Q: The target is the Big-1 domain of the inverse autotransporter adhesin YeeJ from Escherichia coli O157:H7.

Target sequence: ITSLEIPEGQVMVAQDVAVKAHVNDQFGNPILNESVTFSAEPPEHMTISQNIVSTDTHGIAEVTMTPERNGSYMVKASLANGSSYEKDLVVIDQ

Starting antibody Fv, numbered sequentially along each chain: VH: EVQLVQSGAEVKKPGESLKISCKGSGYDFDYSFIGWVRQMPGKGLEWMGYIFPGNGRTRYSEKFKVQVTISADKSISTAYLQWSSLKASDTAMYYCARTDIYSRSSTKLDVWGQGTLVTVSS VL: DIVMTQTPLSLSVTPGQPASISCRSSQSVVFYNGEIPLHWYLQKPGQSPQLLIYEVSNRASGVPDRFSGSGSGTDFTLKISRVEAEDVGVYYCMQKFQPLATFGQGTKVEIK

Co-folded model of the target and the binder:
Amino acid sequence: ITSLEIPEGQVMVAQDVAVKAHVNDQFGNPILNESVTFSAEPPEHMTISQNIVSTDTHGIAEVTMTPERNGSYMVKASLANGSSYEKDLVVIDQ
Amino acid sequence: EVQLVQSGAEVKKPGESLKISCKGSGYDFDYSFIGWVRQMPGKGLEWMGYIFPGNGRTRYSEKFKVQVTISADKSISTAYLQWSSLKASDTAMYYCARTDIYSRSSTKLDVWGQGTLVTVSS
Amino acid sequence: DIVMTQTPLSLSVTPGQPASISCRSSQSVVFYNGEIPLHWYLQKPGQSPQLLIYEVSNRASGVPDRFSGSGSGTDFTLKISRVEAEDVGVYYCMQKFQPLATFGQGTKVEIK
């Protein structure tokens, strides 16, 4: 139903990270205008460009996340129906 | 060489506390996840949860969420698995394992500890 | 949770003969970029598990080329082209498509 597109490896502190949620039905068809809520845990050092974004004609909702501290974060995208996808993001200093 | 070395076998009684350890060497301990895996006698492997030692963030499988505490002391490159009150059903082999986050496949458990046998009997 | 189902749960194989182990996930474990976090581990008698195959088909360092993995979507297979005595043990598939991994039940491989 939902997947998250973020870097699979590591990113740097202050790096702008494109986060895309892919929303498809059970047959793989994209779902237009589906509201997606984005969050990160812990939240206090992660800037998110928008918390809620609707999917486009390709079933994609995109935000920018910018981590301000090194460590790992749980990046989450959620739909109103309770469907969600979570992924670890690792942030390092340079 | 990358290694995870676990603390020795434990024999305990129900109600006792226990903290077992997993010491990492040969890599940057702060930047790899350490997971804990339970293997009950004669059974398969069960994922318990993990920690990122760099910022101490943990995540637990639902069945273990209130049963154990996962922690780390990055100053000595050591992760811990801890029970406040052991039960006989906690009798099992416990493994620590790391993920290599510097490779493209950051989801594999490429290095495992030797295991810690915990026996809890009345 | 994603349920991983292995078949068979036990195999008894004549040395030198092939073996095949199936692993099926309850849902797709394919990332958006096509990457598949499906891994195989071998636990030899009395030892800790060790990584055997990662991302479906890649052999871990030091793993002989008689081991191969294949599959996609929800159906995955581990094959041993010619089983040797050192291959005895329990084989587990694992998914880490979600942050909390799940393992198959394990397949015990024995020599006849």

None of these binders has been made or assayed, so all structures and binding effects are predictions.

Heavy-chain R57 in CDR-H2 forms a salt bridge with target D88, hydrogen-bonds to S72 and lies against S72, Y73 and M74. Is the R57Y mutant predicted to bind more tightly or more loosely than the starting design?

A: Far more loosely. The mutant cannot be placed reliably on the target, so its contacts are unknown. Tyrosine cannot pair with target D88 as a positive charge does, which may explain the loss. The starting design stays.

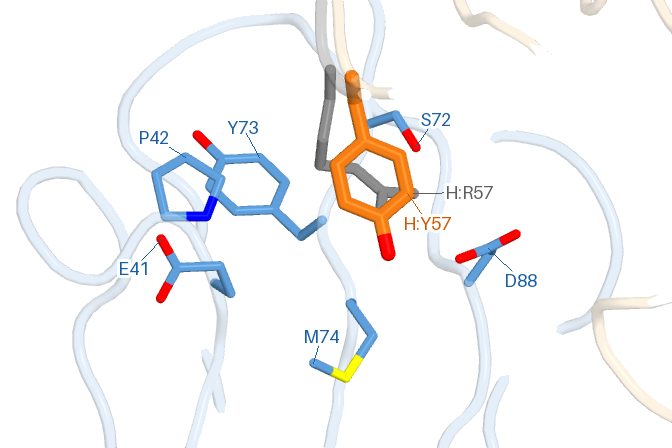
Heavy-chain R57Y near target S72, Y73, M74 and D88, with the old side chain gray, the new one orange and target residues blue. In every panel, a dashed line is a polar contact in that particular model; the text counts only contacts that most of the models share.

Q: Heavy-chain N55 in CDR-H2 touches target G71 and hydrogen-bonds to the S72 backbone, while light-chain F97 in CDR-L3 rests on target Y85. Would heavy-chain N55D + light-chain F97L help or hurt?

A: It is predicted to help, and both are carried forward. Heavy-chain D55 adds a second hydrogen bond to target S72. Light-chain L97 still touches target Y85 and now bonds to it through its own backbone, while light-chain Q98 reaches target Y85 and the E86 backbone. The extra hydrogen bonds may outweigh some packing lost elsewhere, but neither mutation can be credited alone.

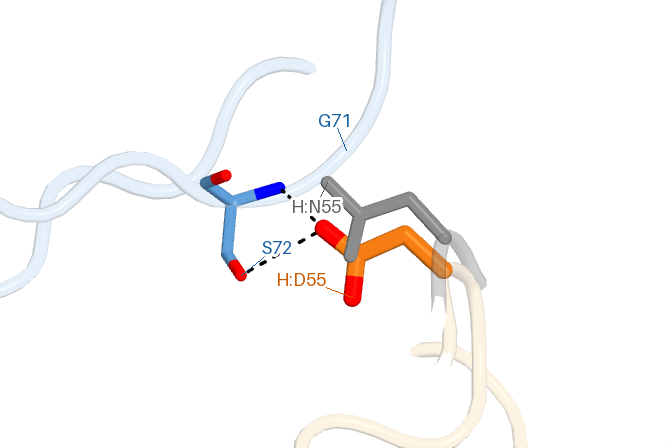
Heavy-chain N55D beside target G71 and S72.

Q: Heavy-chain R57 still pairs with target D88 and lies along S72, Y73 and M74. Does R57L compromise recognition?

A: Yes, predicted recognition suffers badly, and arginine stays. No dependable bound structure emerges. Leucine offers neither charge nor side-chain hydrogen bonds, so hydrophobic bulk alone seems a poor substitute.

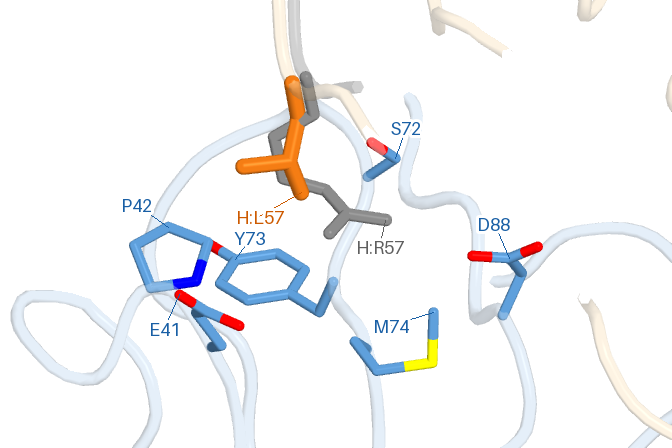
Heavy-chain R57L with target S72, Y73, M74 and D88.

Q: Heavy-chain F33 in CDR-H1 sits against target D88 and V90. Tighter or looser binding after F33N?

A: Much looser in the prediction, so phenylalanine is kept. Where the mutant would sit is uncertain. A small, polar asparagine probably cannot cover target V90 as the ring does.

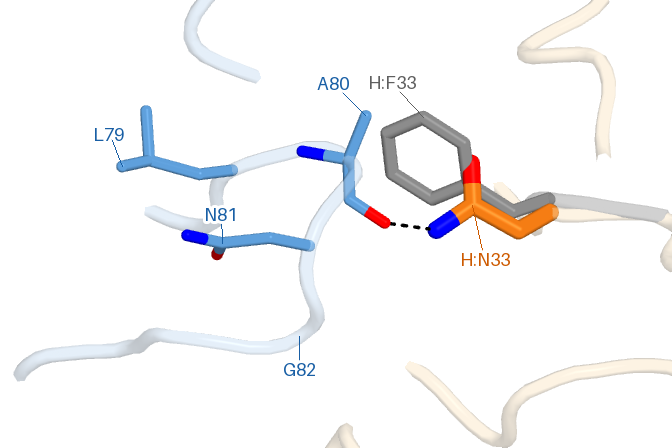
Heavy-chain F33N, with the old binder laid onto the new pose, near target L79, A80, N81 and G82.

Q: Light-chain F31 in CDR-L1 only grazes target Y85. Relative to the best design so far, is the F31D mutant a tighter or a looser binder?

A: Tighter, as modelled, and it becomes the best design so far. Light-chain D31 forms a salt bridge with target K87. Light-chain N33 also gains a hydrogen bond to target E8, and light-chain P99 meets target D88. The likely benefit is trading an underused ring for a complementary charge.

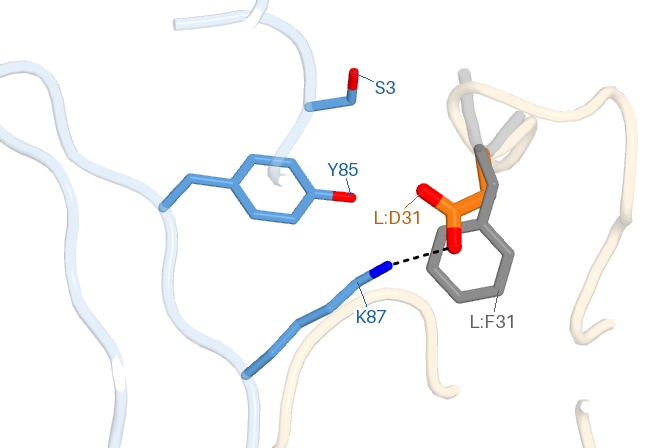
Light-chain F31D with target S3, Y85 and K87.

Q: Heavy-chain R104 in CDR-H3 leans on target E8. Would R104E help or hurt the interaction?

A: Neither, really: computed binding is about the same, and the mutation is not kept. The glutamate finds no lasting partner, and light-chain D31 now lies near the similarly charged target E8. Tolerance of a charge reversal suggests that the arginine contributes little.

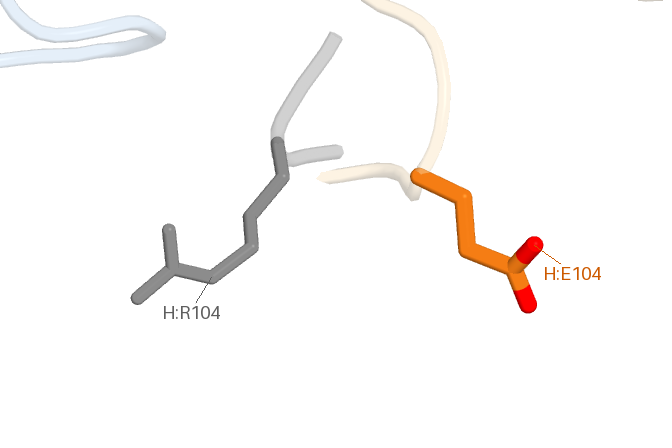
Heavy-chain R104E, with the old binder laid onto the new pose and no target residue close enough to draw.

Q: Light-chain E35 in CDR-L1 sits near another acid, target E8. Light-chain P99 in CDR-L3 touches target M74, E86, K87 and D88. Does E35D + P99T compromise recognition?

A: No, predicted recognition improves slightly, and both are kept. Light-chain T99 loses the contact with target D88, retains the others and hydrogen-bonds to target E86. Light-chain D35 remains close to target E8. The threonine hydroxyl is a plausible source of the gain, though neither mutation is assessed alone.

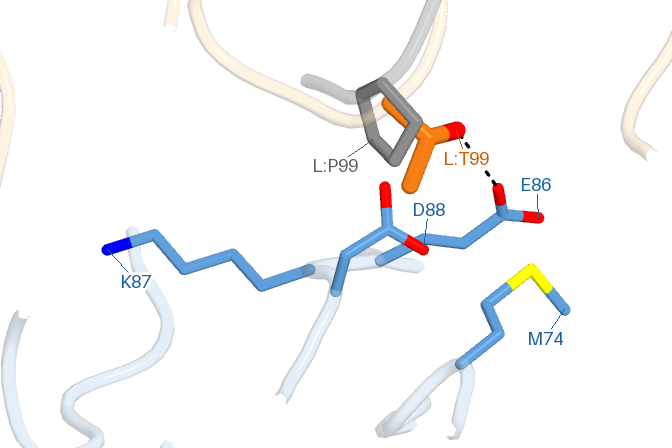
Light-chain P99T among target M74, E86, K87 and D88.

Q: Heavy-chain F52 in CDR-H2 covers target G71, S72 and V90. Tighter or looser binding after F52L?

A: Looser, by prediction, so phenylalanine remains. Leucine just brushes target S72. Heavy-chain Y31 also loses target N70 and I92, and light-chain N33 loses its bond to target E8. A flat ring probably fits over the glycine better than a branched side chain and steadies other contacts.

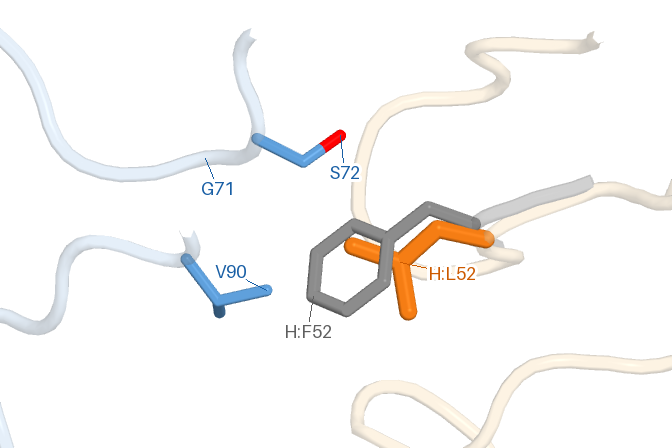
Heavy-chain F52L with target G71, S72 and V90.

Q: Heavy-chain K108 in CDR-H3 makes no consistent contact with the target. Does the K108A mutant bind more tightly or more loosely than the best design so far?

A: Neither; expected affinity roughly matches, and lysine stays. Alanine has no regular partner either, which probably explains the indifference. Elsewhere, light-chain Y32 exchanges contact with target H22 for a hydrogen bond to the target's I6 backbone.

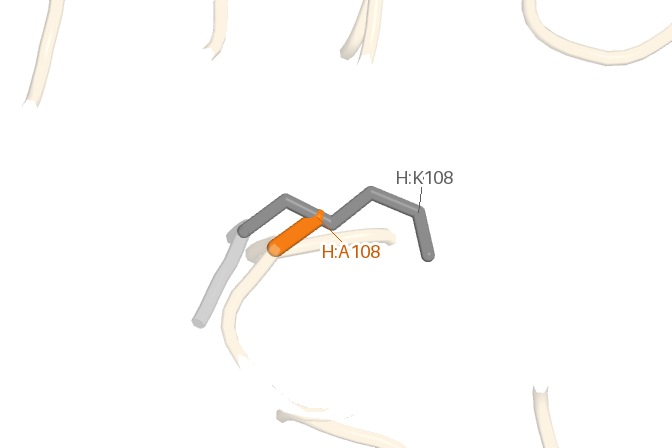
Heavy-chain K108A, with no target residue near enough to show.

Q: Heavy-chain D55 touches target G71 and hydrogen-bonds to both the backbone and side chain of S72. Would D55N, which restores the starting residue, help or hurt?

A: It helps in the prediction and is carried forward. Asparagine gives up the side-chain bond, keeps the backbone bond and fits against target G71 and S72. Heavy-chain F33 regains contact with target S72, and heavy-chain R57 reaches target P42 and the S72 backbone. A neutral amide may let this loop settle better against an acidic target. The earlier gain from a pair containing N55D therefore need not mean that aspartate itself is favorable.

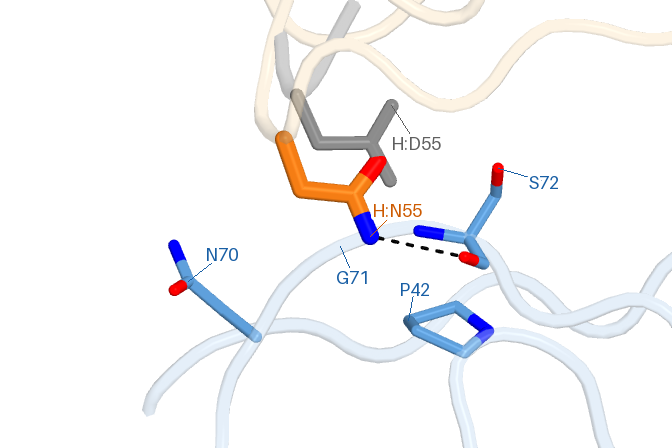
Heavy-chain D55N near target P42, N70, G71 and S72.

Q: Heavy-chain R104 now has a salt bridge with target E8 and a backbone-to-backbone hydrogen bond with G9. Does R104Y compromise recognition?

A: No, modelled recognition is essentially unaffected, and the mutation is left out. Tyrosine lies against target Q10 and V90 instead, while heavy-chain S105 bonds to the target's G9 backbone. Since glutamate is also tolerated, this position appears permissive.

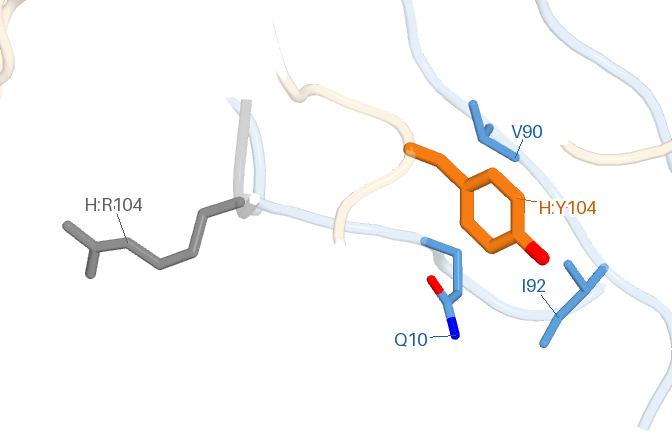
Heavy-chain R104Y, with the old binder laid onto the new pose, beside target Q10, V90 and I92.

Q: Heavy-chain R57 pairs with target D88 and contacts P42, S72, Y73 and M74, while heavy-chain R104 engages target E8 and G9. Tighter or looser binding after R57L + R104Y?

A: Looser, as computed, so both arginines stay. Heavy-chain L57 touches target E41, S72, Y73 and M74 without the salt bridge or hydrogen bonds, and heavy-chain Y104 has no stable contact. Because R104Y alone changes little, the missing polar interactions at position 57 are the likelier cause.

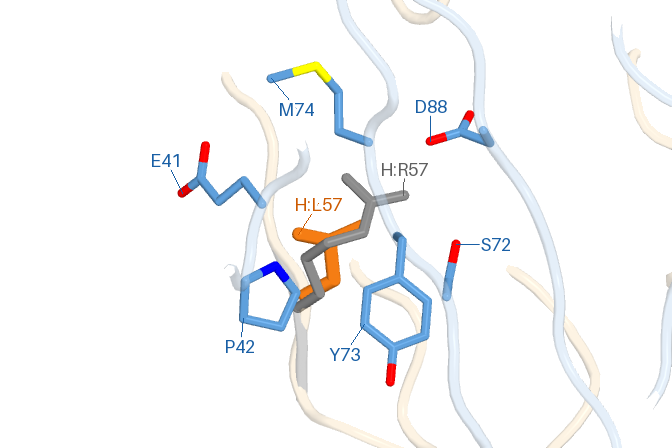
Heavy-chain R57L among target E41, S72, Y73, M74 and D88.

Q: Light-chain Y32 in CDR-L1 rests against target E5. Compared with the best design so far, is the Y32V mutant a tighter or a looser binder?

A: Neither; predicted affinity is about equal, and tyrosine is retained. Valine touches target S3, E5 and H22, and light-chain N33 bonds to the target's I6 backbone, but heavy-chain R104 loses its salt bridge to target E8. Gains and losses may cancel, and the ring seems dispensable.

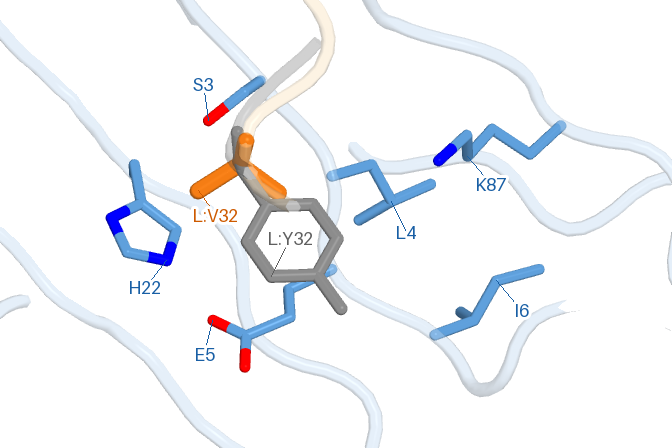
Light-chain Y32V with target S3, E5, I6 and H22.

Q: With heavy-chain R57 bonded to target D88 and S72, and light-chain Y32 against target E5, would heavy-chain R57L + light-chain Y32I help or hurt?

A: It is expected to hurt, and neither is kept. Leucine again touches target E41, S72, Y73 and M74 without polar bonds, while isoleucine meets the same target residues as valine. Target E8 loses its bonds to heavy-chain R104 and light-chain N33. R57L is the probable cause given its other results, although Y32I is not assessed alone.

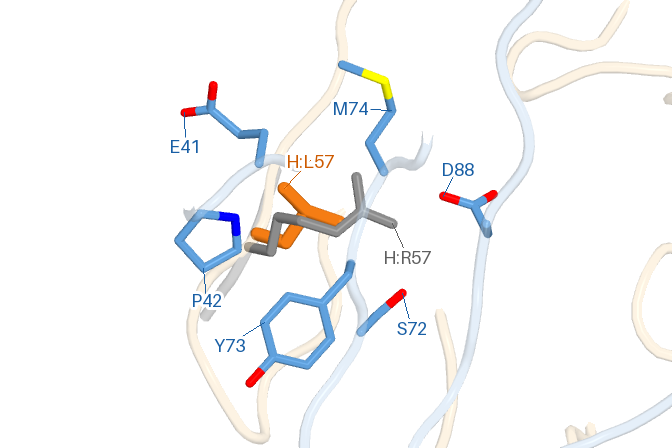
Heavy-chain R57L beside target E41, P42, S72, Y73, M74 and D88.

Q: Which design ranks best overall?

A: It has the starting heavy chain and light-chain F31D + E35D + F97L + P99T. It is predicted to bind far better than the start, with a confidently modelled interface.

Its sequence: VH: EVQLVQSGAEVKKPGESLKISCKGSGYDFDYSFIGWVRQMPGKGLEWMGYIFPGNGRTRYSEKFKVQVTISADKSISTAYLQWSSLKASDTAMYYCARTDIYSRSSTKLDVWGQGTLVTVSS VL: DIVMTQTPLSLSVTPGQPASISCRSSQSVVDYNGDIPLHWYLQKPGQSPQLLIYEVSNRASGVPDRFSGSGSGTDFTLKISRVEAEDVGVYYCMQKLQTLATFGQGTKVEIK

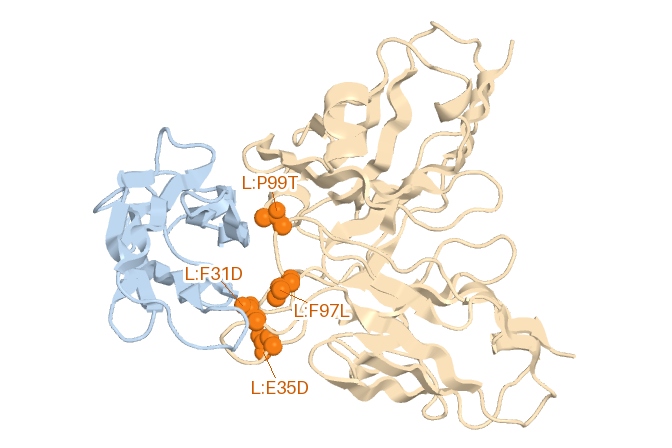
The whole final complex, with the target pale blue, the binder pale orange and side chains that differ from the start as orange spheres.

Q: What does this target want from a binder?

A: The predictions favor aromatic rings at heavy-chain 33 and 52 over the target patch around G71, S72 and V90, with neutral asparagine at heavy-chain 55. They favor arginine at heavy-chain 57, which combines packing, hydrogen bonds to target S72 and a salt bridge to target D88. Heavy-chain Y50 and light-chain K96 also engage target D88, and heavy-chain R59 pairs with target E86, though no mutant probes these three.

On the light chain, they favor aspartate at 31 facing target K87. Leucine at 97 against target Y85 and threonine at 99 bonding to target E86 have support only from paired mutations. Heavy-chain 104 and 108 and light-chain 32 tolerate the single substitutions tried. The changes to avoid, by these predictions, are removing the charge at heavy-chain 57 and replacing the rings at heavy-chain 33 or 52 with smaller side chains.